Target, bacterial deoxyuridine 5'-triphosphate nucleotidohydrolase: MENFKVKLLREDARLPYKATAGAAAYDLYSANAEDIVLKPGEYAGVPSGIAIELPSERYVALVFSRSGHGVKHGVSLSNSVGVIDSDYRGEITVGLINHGHEPFTVSHGDRIAQLMIIELASLGMVESDELCDTERGAGGFGSTGR

Starting antibody Fv, with heavy (HC) and light (LC) chains each numbered sequentially: VH: QVQLVQSGAEVKKPGASVKVSCKASGYLSILAEIHWVRQAPGQGLEYMGWIILLLPGTNYAQKFQGRVTMTRDTSISTVYMEVRRLRSDDTAVYYCATEDEFEEVWGQGTLVTVSS VL: DIVMTQSPSSLSASVGDRVTITCRASQNIRYYLHWYQHEPGKAPKLLIYAASSLKGGVTSRFSGSGSGTDFTLTISTLQPEDFATYYCLQDKEELETFGGGTKVDIK

In silico complex, binder last:
Amino acid sequence: MENFKVKLLREDARLPYKATAGAAAYDLYSANAEDIVLKPGEYAGVPSGIAIELPSERYVALVFSRSGHGVKHGVSLSNSVGVIDSDYRGEITVGLINHGHEPFTVSHGDRIAQLMIIELASLGMVESDELCDTERGAGGFGSTGR
Amino acid sequence: QVQLVQSGAEVKKPGASVKVSCKASGYLSILAEIHWVRQAPGQGLEYMGWIILLLPGTNYAQKFQGRVTMTRDTSISTVYMEVRRLRSDDTAVYYCATEDEFEEVWGQGTLVTVSS
Amino acid sequence: DIVMTQSPSSLSASVGDRVTITCRASQNIRYYLHWYQHEPGKAPKLLIYAASSLKGGVTSRFSGSGSGTDFTLTISTLQPEDFATYYCLQDKEELETFGGGTKVDIK
């Protein structure tokens, strides 16, 4: 089993948590010393208190919104999905934005996002004037009419 | 808009198993969780756990650990919740639920009756 | 698991009454507390999220207050359609838990 390394950058930072070994994503926790209050429309970077080392450049780490934040708080990641390249060793900072109608507070130890590690395909890009057709194609119904 | 459609009512004997399906239609985010909740007659709502449809990921409430298994078939956008070694107190309406970006969506519920 | 304790377990009230339902969490959940209305034969309906925020489309007769461990759902002027069971739910942790419910019966 191949591993990635996690460094705790702050005294009370929490390691990412995965409910089962086979789960796709880890929970990420906030490590802010003081509450961060997001008024409606505001955004802020929330420190996770961790840095990671991926095994090689074949991997990337992705950061996704926490379940429940969208519907029940109006909060999402400010950049939709965070991308952490394999050579980044800085603190993982989660950008949160409040689309809701009420202030949202991030306190230390809150579950703020999800972290997923994926392997990148090794593909080259080639410009082409043509693409092969599929049943799905570029359009809607393939109706012949009557 | 996401919709959840569950399988029909079932009647089972004690000791048997039941597998309830929940089919999602519409867009789900890649890590969207599908939650399972039940209500026995005359009882409150009871949280059972969650499963991610599109990627691996499950978590079970401690009461159900070991008796409940959640599985998925991404080819038909369906998750399953199985309760084994059924007892009479497993008689309940079982619900699946999920969130799209802005709305909470519930299945219609599946009545499972366990009777000897 | 975080235990959610609701009170009362049931109550009887008349149309027009002010109804108050309480929920206590076994540990600090700040405002990760939500209120649901449930009628038999229907799916649960989200009323209040994040302790005090009214879900869109829900009548303003419903309100929520509290934070930390103690929370209150209030129905200001009970209507016939409010005859249901009400649940608090916490999602502070990855595994959610419901309170035991409060059945509101018309007197």

All structures and binding outcomes here were predicted computationally, and none was measured.

## Candidate 1: LC E94H

The model indicated that LC E94H weakened the interface, so the starting design remained the reference. In CDR-L3, the glutamate had rested against target R111, close to the like charge of target D27. Histidine removed that charge, but no reliable binding arrangement emerged to explain the loss.

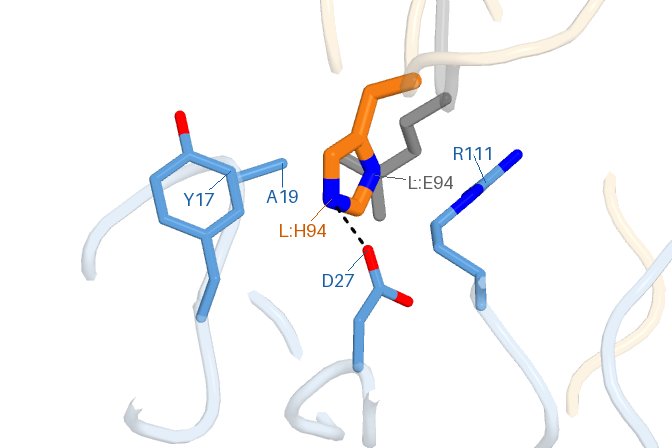
LC E94H (old side chain gray, new orange) beside target Y17, A19, D27 and R111 (blue). Throughout, dashed lines are the polar contacts of just the one model drawn; some don't hold up in repeat predictions, and the text doesn't count them.

## Candidate 2: LC Y49P

Incorporating LC Y49P was predicted to boost affinity greatly, and this became the reference. The framework tyrosine had lain against target helix residues K72 and H73, whereas proline met only K72. Removing the bulky ring may have let the helix settle better against the LC.

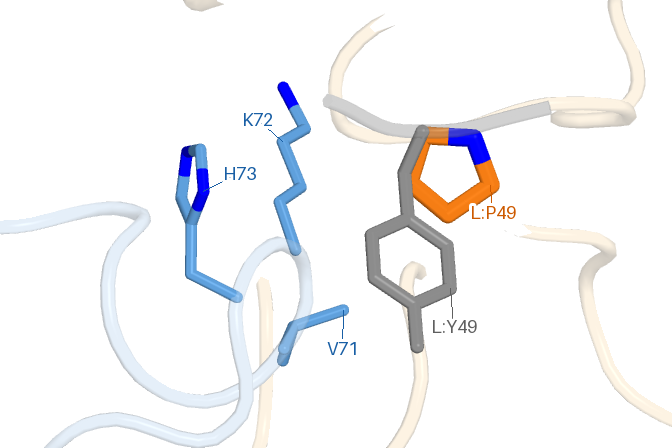
LC Y49P with target V71, K72 and H73.

## Candidate 3: LC H34T

LC H34T was expected to weaken binding and was dropped. The CDR-L1 histidine had pressed against target K72, which the shorter threonine only grazed. HC E104 also lost its salt bridge to that lysine, although neither change was clearly the cause.

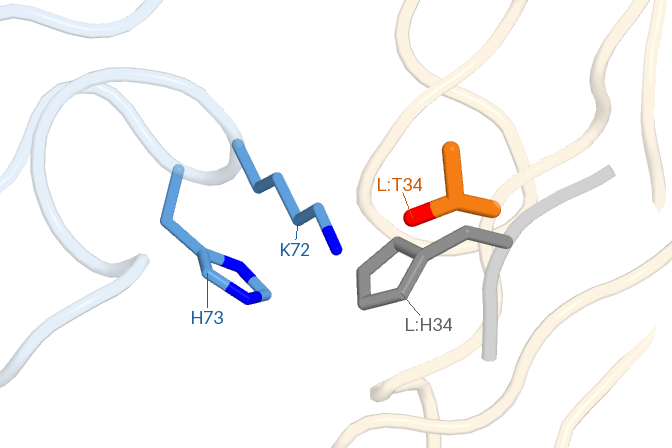
LC H34T with target K72 and H73.

## Candidate 4: HC F102V

Judged against the reference, the HC F102V variant's modelled hold was neither firmer nor looser, and it was not kept. Both side chains only brushed target V71 from CDR-H3, suggesting that the ring contributed little.

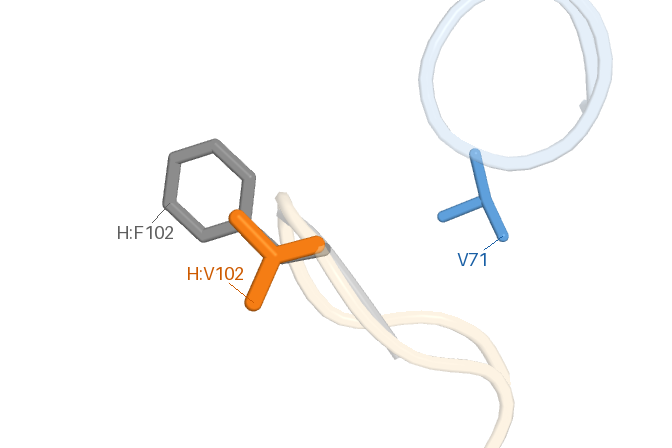
HC F102V beside target V71.

## Candidate 5: HC E101W and LC H34M/D91Y

HC E101W with LC H34M/D91Y made a far poorer predicted binder, and the reference stood. HC E101 had skimmed target G70 and V71, and LC H34 had leaned on target K72. In CDR-L3, LC D91 had formed salt bridges with target R66 and K72. The variant could not be placed reliably. Losing the aspartate's charge was a plausible cause, but the mutations were not separated.

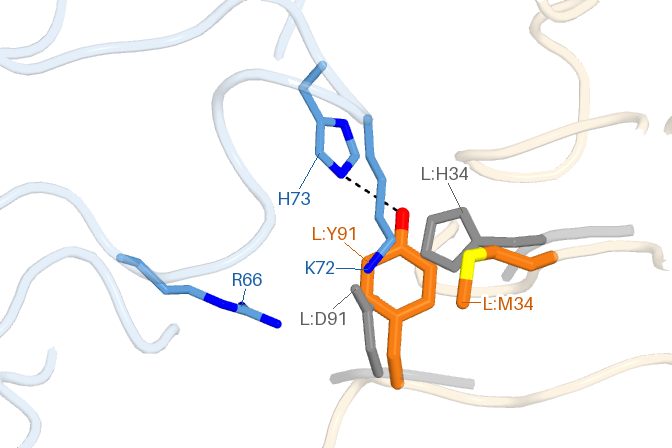
LC H34M/D91Y with target R66, K72 and H73.

## Candidate 6: LC R30Y/Y32N/L89W

LC R30Y/Y32N/L89W likely made a looser binder, according to the model, and was discarded. In CDR-L1, Y30 hydrogen-bonded to target D35 and S107 but lacked the arginine's salt bridge to target D110. LC N32 bonded to target H73 while giving up target R66 and H69. LC position 89 hardly reached target K72 before or after. The binder also shifted, rearranging the contacts of LC Y31, so no single mutation could be blamed.

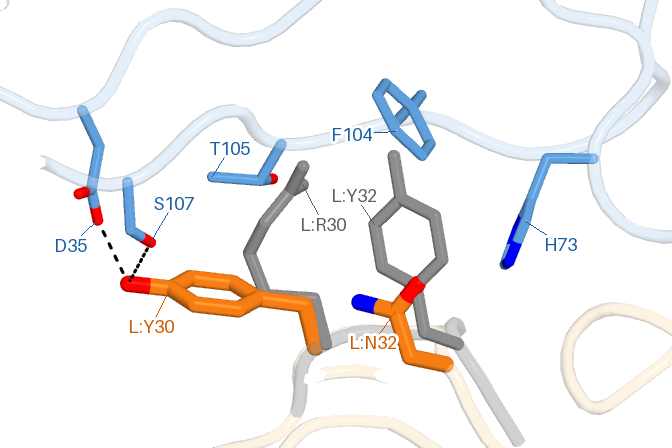
LC R30Y/Y32N with target D35, H73, F104, T105 and S107, the old binder overlaid on the new pose.

## Candidate 7: LC Y31N

The model indicated that LC Y31N strengthened the interface, making it the new reference. The CDR-L1 tyrosine had contacted target H73, F104 and T105 and hydrogen-bonded to the T105 backbone. Asparagine merely grazed H73, while neighboring LC Y32 gained contact with target F104. The smaller residue may have freed the loop to adjust, but the contacts did not readily explain the gain.

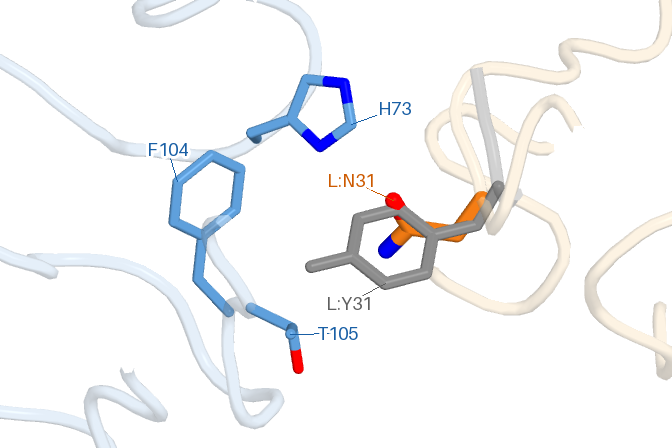
LC Y31N with target H73, F104 and T105.

## Candidate 8: HC T58Q and LC R30Q/E94H

Incorporating HC T58Q and LC R30Q/E94H was predicted to boost affinity, and all three entered the reference. LC H94 hydrogen-bonded to target D27, replacing a like-charge pairing, and stayed against target R111. LC Q30 hydrogen-bonded to target S107 and D110 but lost the arginine's bond to the target T105 backbone. The salt bridge to D110 passed to LC K92, which gave up its backbone bond to R111. HC position 58 in CDR-H2 remained peripheral, near target A19 and T20.

Relief of repulsion may have helped, but LC E94H alone had fared worse earlier, so any benefit apparently depended on the surrounding sequence.

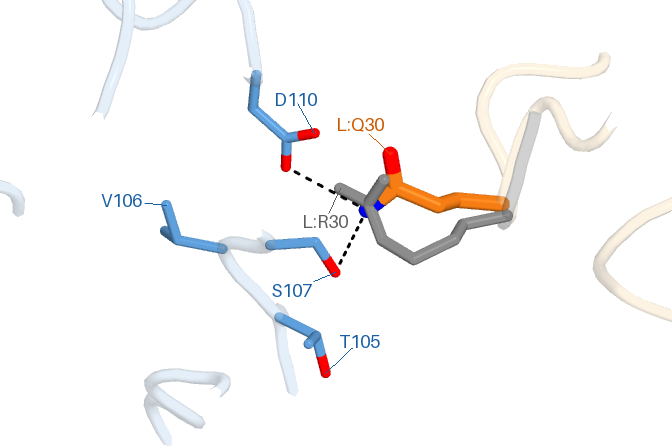
LC R30Q with target T105, V106, S107 and D110.

## Candidate 9: LC H34T

On this reference, LC H34T was expected to leave binding about unchanged, and it was not adopted. Threonine again scarcely reached target K72, which lost its bonds to HC E104 and LC Y36. LC Q30 also lost its bond to target S107. The contacts did not explain why the mutation was now tolerated.

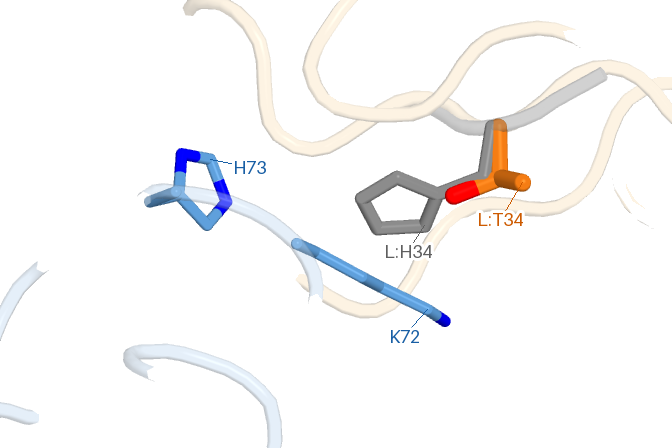
LC H34T beside target K72 and H73.

## Candidate 10: HC I30G/P56N and LC Y32H

With HC I30G/P56N and LC Y32H, the modelled hold was far looser, and the reference was retained. HC I30 had rested on target F64, and HC P56 had shared a backbone hydrogen bond with target A24. LC Y32 had nestled against target R66, H69 and H73. No dependable complex emerged. Lost hydrophobic surface or more flexible loops could have contributed.

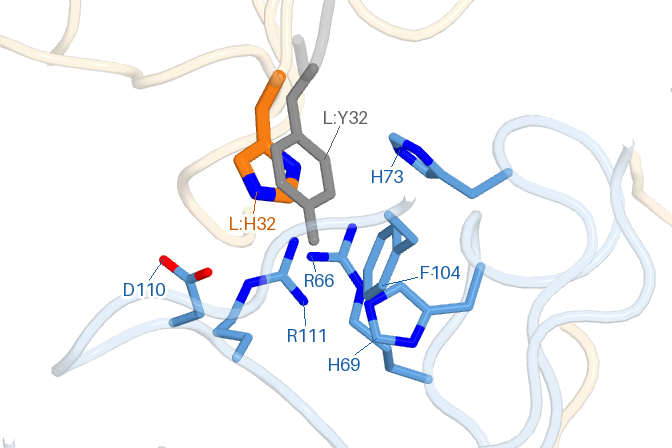
LC Y32H with target R66, H69, H73, F104, D110 and R111.

## Candidate 11: LC S53N

Relative to the reference, LC S53N made a roughly equivalent predicted binder and was left out. The CDR-L2 serine had brushed target E102, and asparagine added only a glancing contact with target K72, consistent with a tolerant position at the rim.

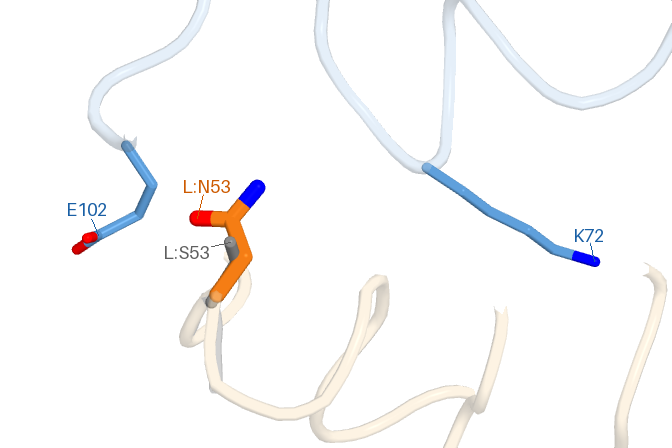
LC S53N with target K72 and E102.

## Candidate 12: HC E99L

HC E99L was computed to give a looser binder and was set aside. The CDR-H3 glutamate had hydrogen-bonded to the target G68 backbone and lain against target V71. Leucine instead made a backbone-mediated bond with target K72. HC D100 gained contact with target S67, while LC E93 lost its bond to target R111. A nonpolar side chain probably could not replace the glutamate as a hydrogen-bond acceptor.

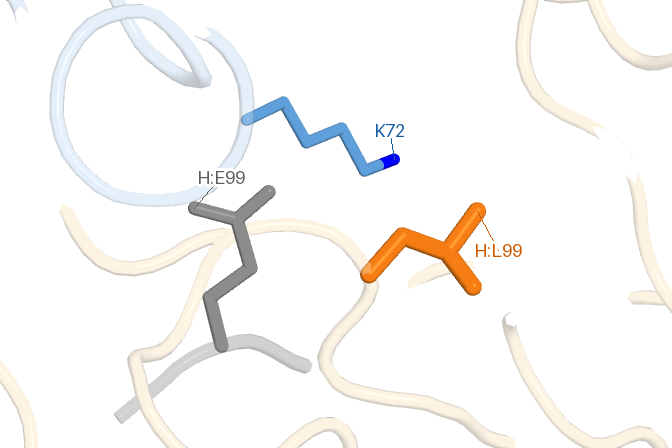
HC E99L with target K72, the old binder overlaid on the new pose.

## Candidate 13: LC Y32F

The model indicated that LC Y32F greatly weakened the interface, so tyrosine stayed. Phenylalanine still met target R66 and H73 and added target F104, but it lost both the contact and the hydrogen bond with target H69. Since only a hydroxyl was removed, that group probably anchored the ring against the helix.

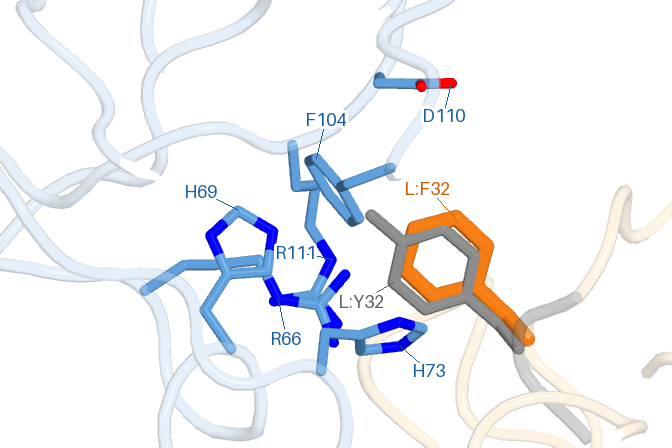
LC Y32F with target R66, H69, H73, F104, D110 and R111.

## Candidate 14: HC L31G

Incorporating HC L31G was predicted to reduce affinity sharply, and the reference stood. The CDR-H1 leucine had fitted against target A25, F64 and Q114, whereas glycine hardly reached Q114. New contacts from HC P56 to target A24 and HC Q58 to target T20 apparently could not offset the lost hydrophobic packing.

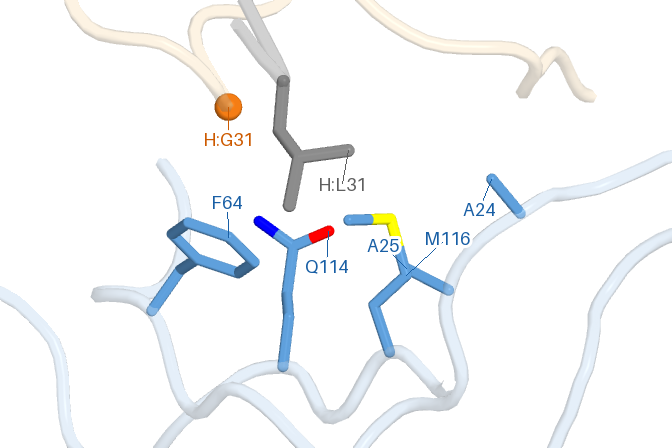
HC L31G with target A24, A25, F64, Q114 and M116.

## Candidate 15: HC S29P/D100N and LC H34T

HC S29P/D100N with LC H34T was expected to leave binding much the same and was not carried forward. HC position 29 had no persistent target contact in either form, and HC position 100 still only skimmed target V71. Target K72 again lost close contact with LC position 34 and its bonds to HC E104 and LC Y36, suggesting that these were dispensable here.

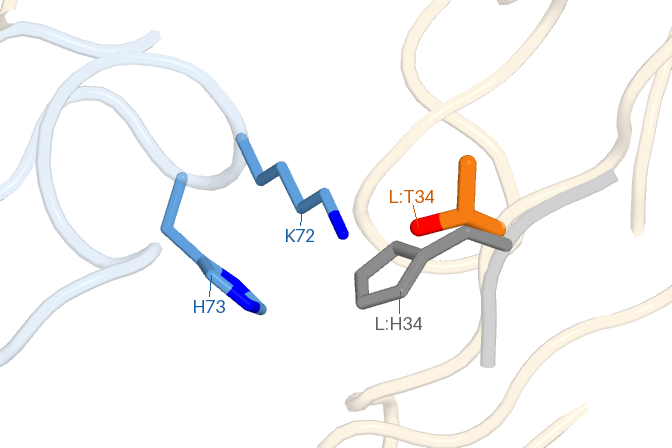
LC H34T near target K72 and H73.

## Candidate 16: LC D91G

Judged against the reference, the LC D91G variant's modelled hold was far looser, and it was dropped. Aspartate had paired with the positive charges of target R66 and K72 and made backbone-mediated bonds with target R66 and R111. The glycine variant had no reliable placement, plausibly because it removed the charge and loosened CDR-L3.

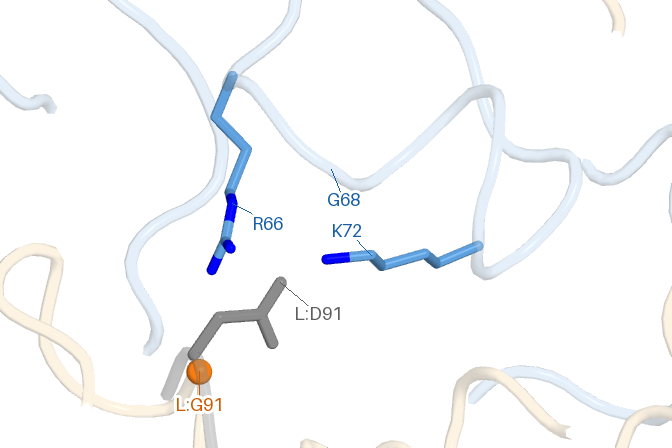
LC D91G overlaid on the earlier design's pose, with target R66, G68 and K72.

## Candidate 17: LC D91E

Relative to the reference, LC D91E made a poorer predicted binder and was not kept. Glutamate preserved both salt bridges, and HC E99 gained one with target K72. However, position 91 lost its backbone bond with target R111, and LC H94 lost its bond to target D27. The extra methylene probably disturbed the fit of CDR-L3.

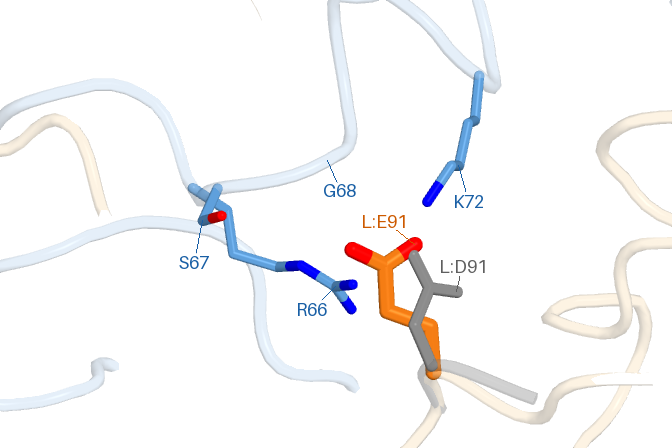
LC D91E with target R66, S67, G68 and K72.

## Final design

Candidate 8 was the best overall, with far better predicted binding than the start. It carried HC T58Q and LC R30Q/Y31N/Y49P/E94H.

Final sequence: VH: QVQLVQSGAEVKKPGASVKVSCKASGYLSILAEIHWVRQAPGQGLEYMGWIILLLPGQNYAQKFQGRVTMTRDTSISTVYMEVRRLRSDDTAVYYCATEDEFEEVWGQGTLVTVSS VL: DIVMTQSPSSLSASVGDRVTITCRASQNIQNYLHWYQHEPGKAPKLLIPAASSLKGGVTSRFSGSGSGTDFTLTISTLQPEDFATYYCLQDKEHLETFGGGTKVDIK

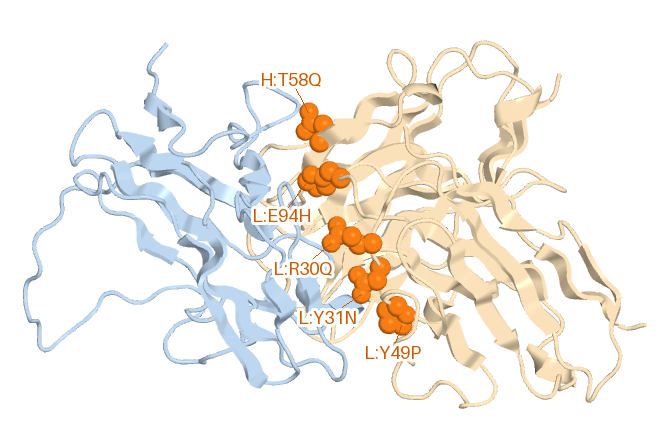
The final complex, with the target pale blue, the binder pale orange and side chains that differ from the start as orange spheres.

## What the predictions favored

The predictions favored three anchors: a short acidic side chain at LC 91 for target R66 and K72, tyrosine at LC 32 with its hydroxyl for target H69, and hydrophobic leucine at HC 31 against target A25, F64 and Q114. Glutamate at HC 99 added support at the target G68 backbone.

Near target K72 and H73, proline at LC 49 and asparagine at LC 31 were preferred to bulky tyrosines. Glutamine at LC 30 and histidine at LC 94, facing target D110 and D27 respectively, were favored only as part of a set with HC Q58. Histidine was the safer choice at LC 34. The changes to avoid were removing or lengthening the LC D91 side chain, dropping the LC Y32 hydroxyl, cutting HC L31 back to glycine and making HC E99 nonpolar.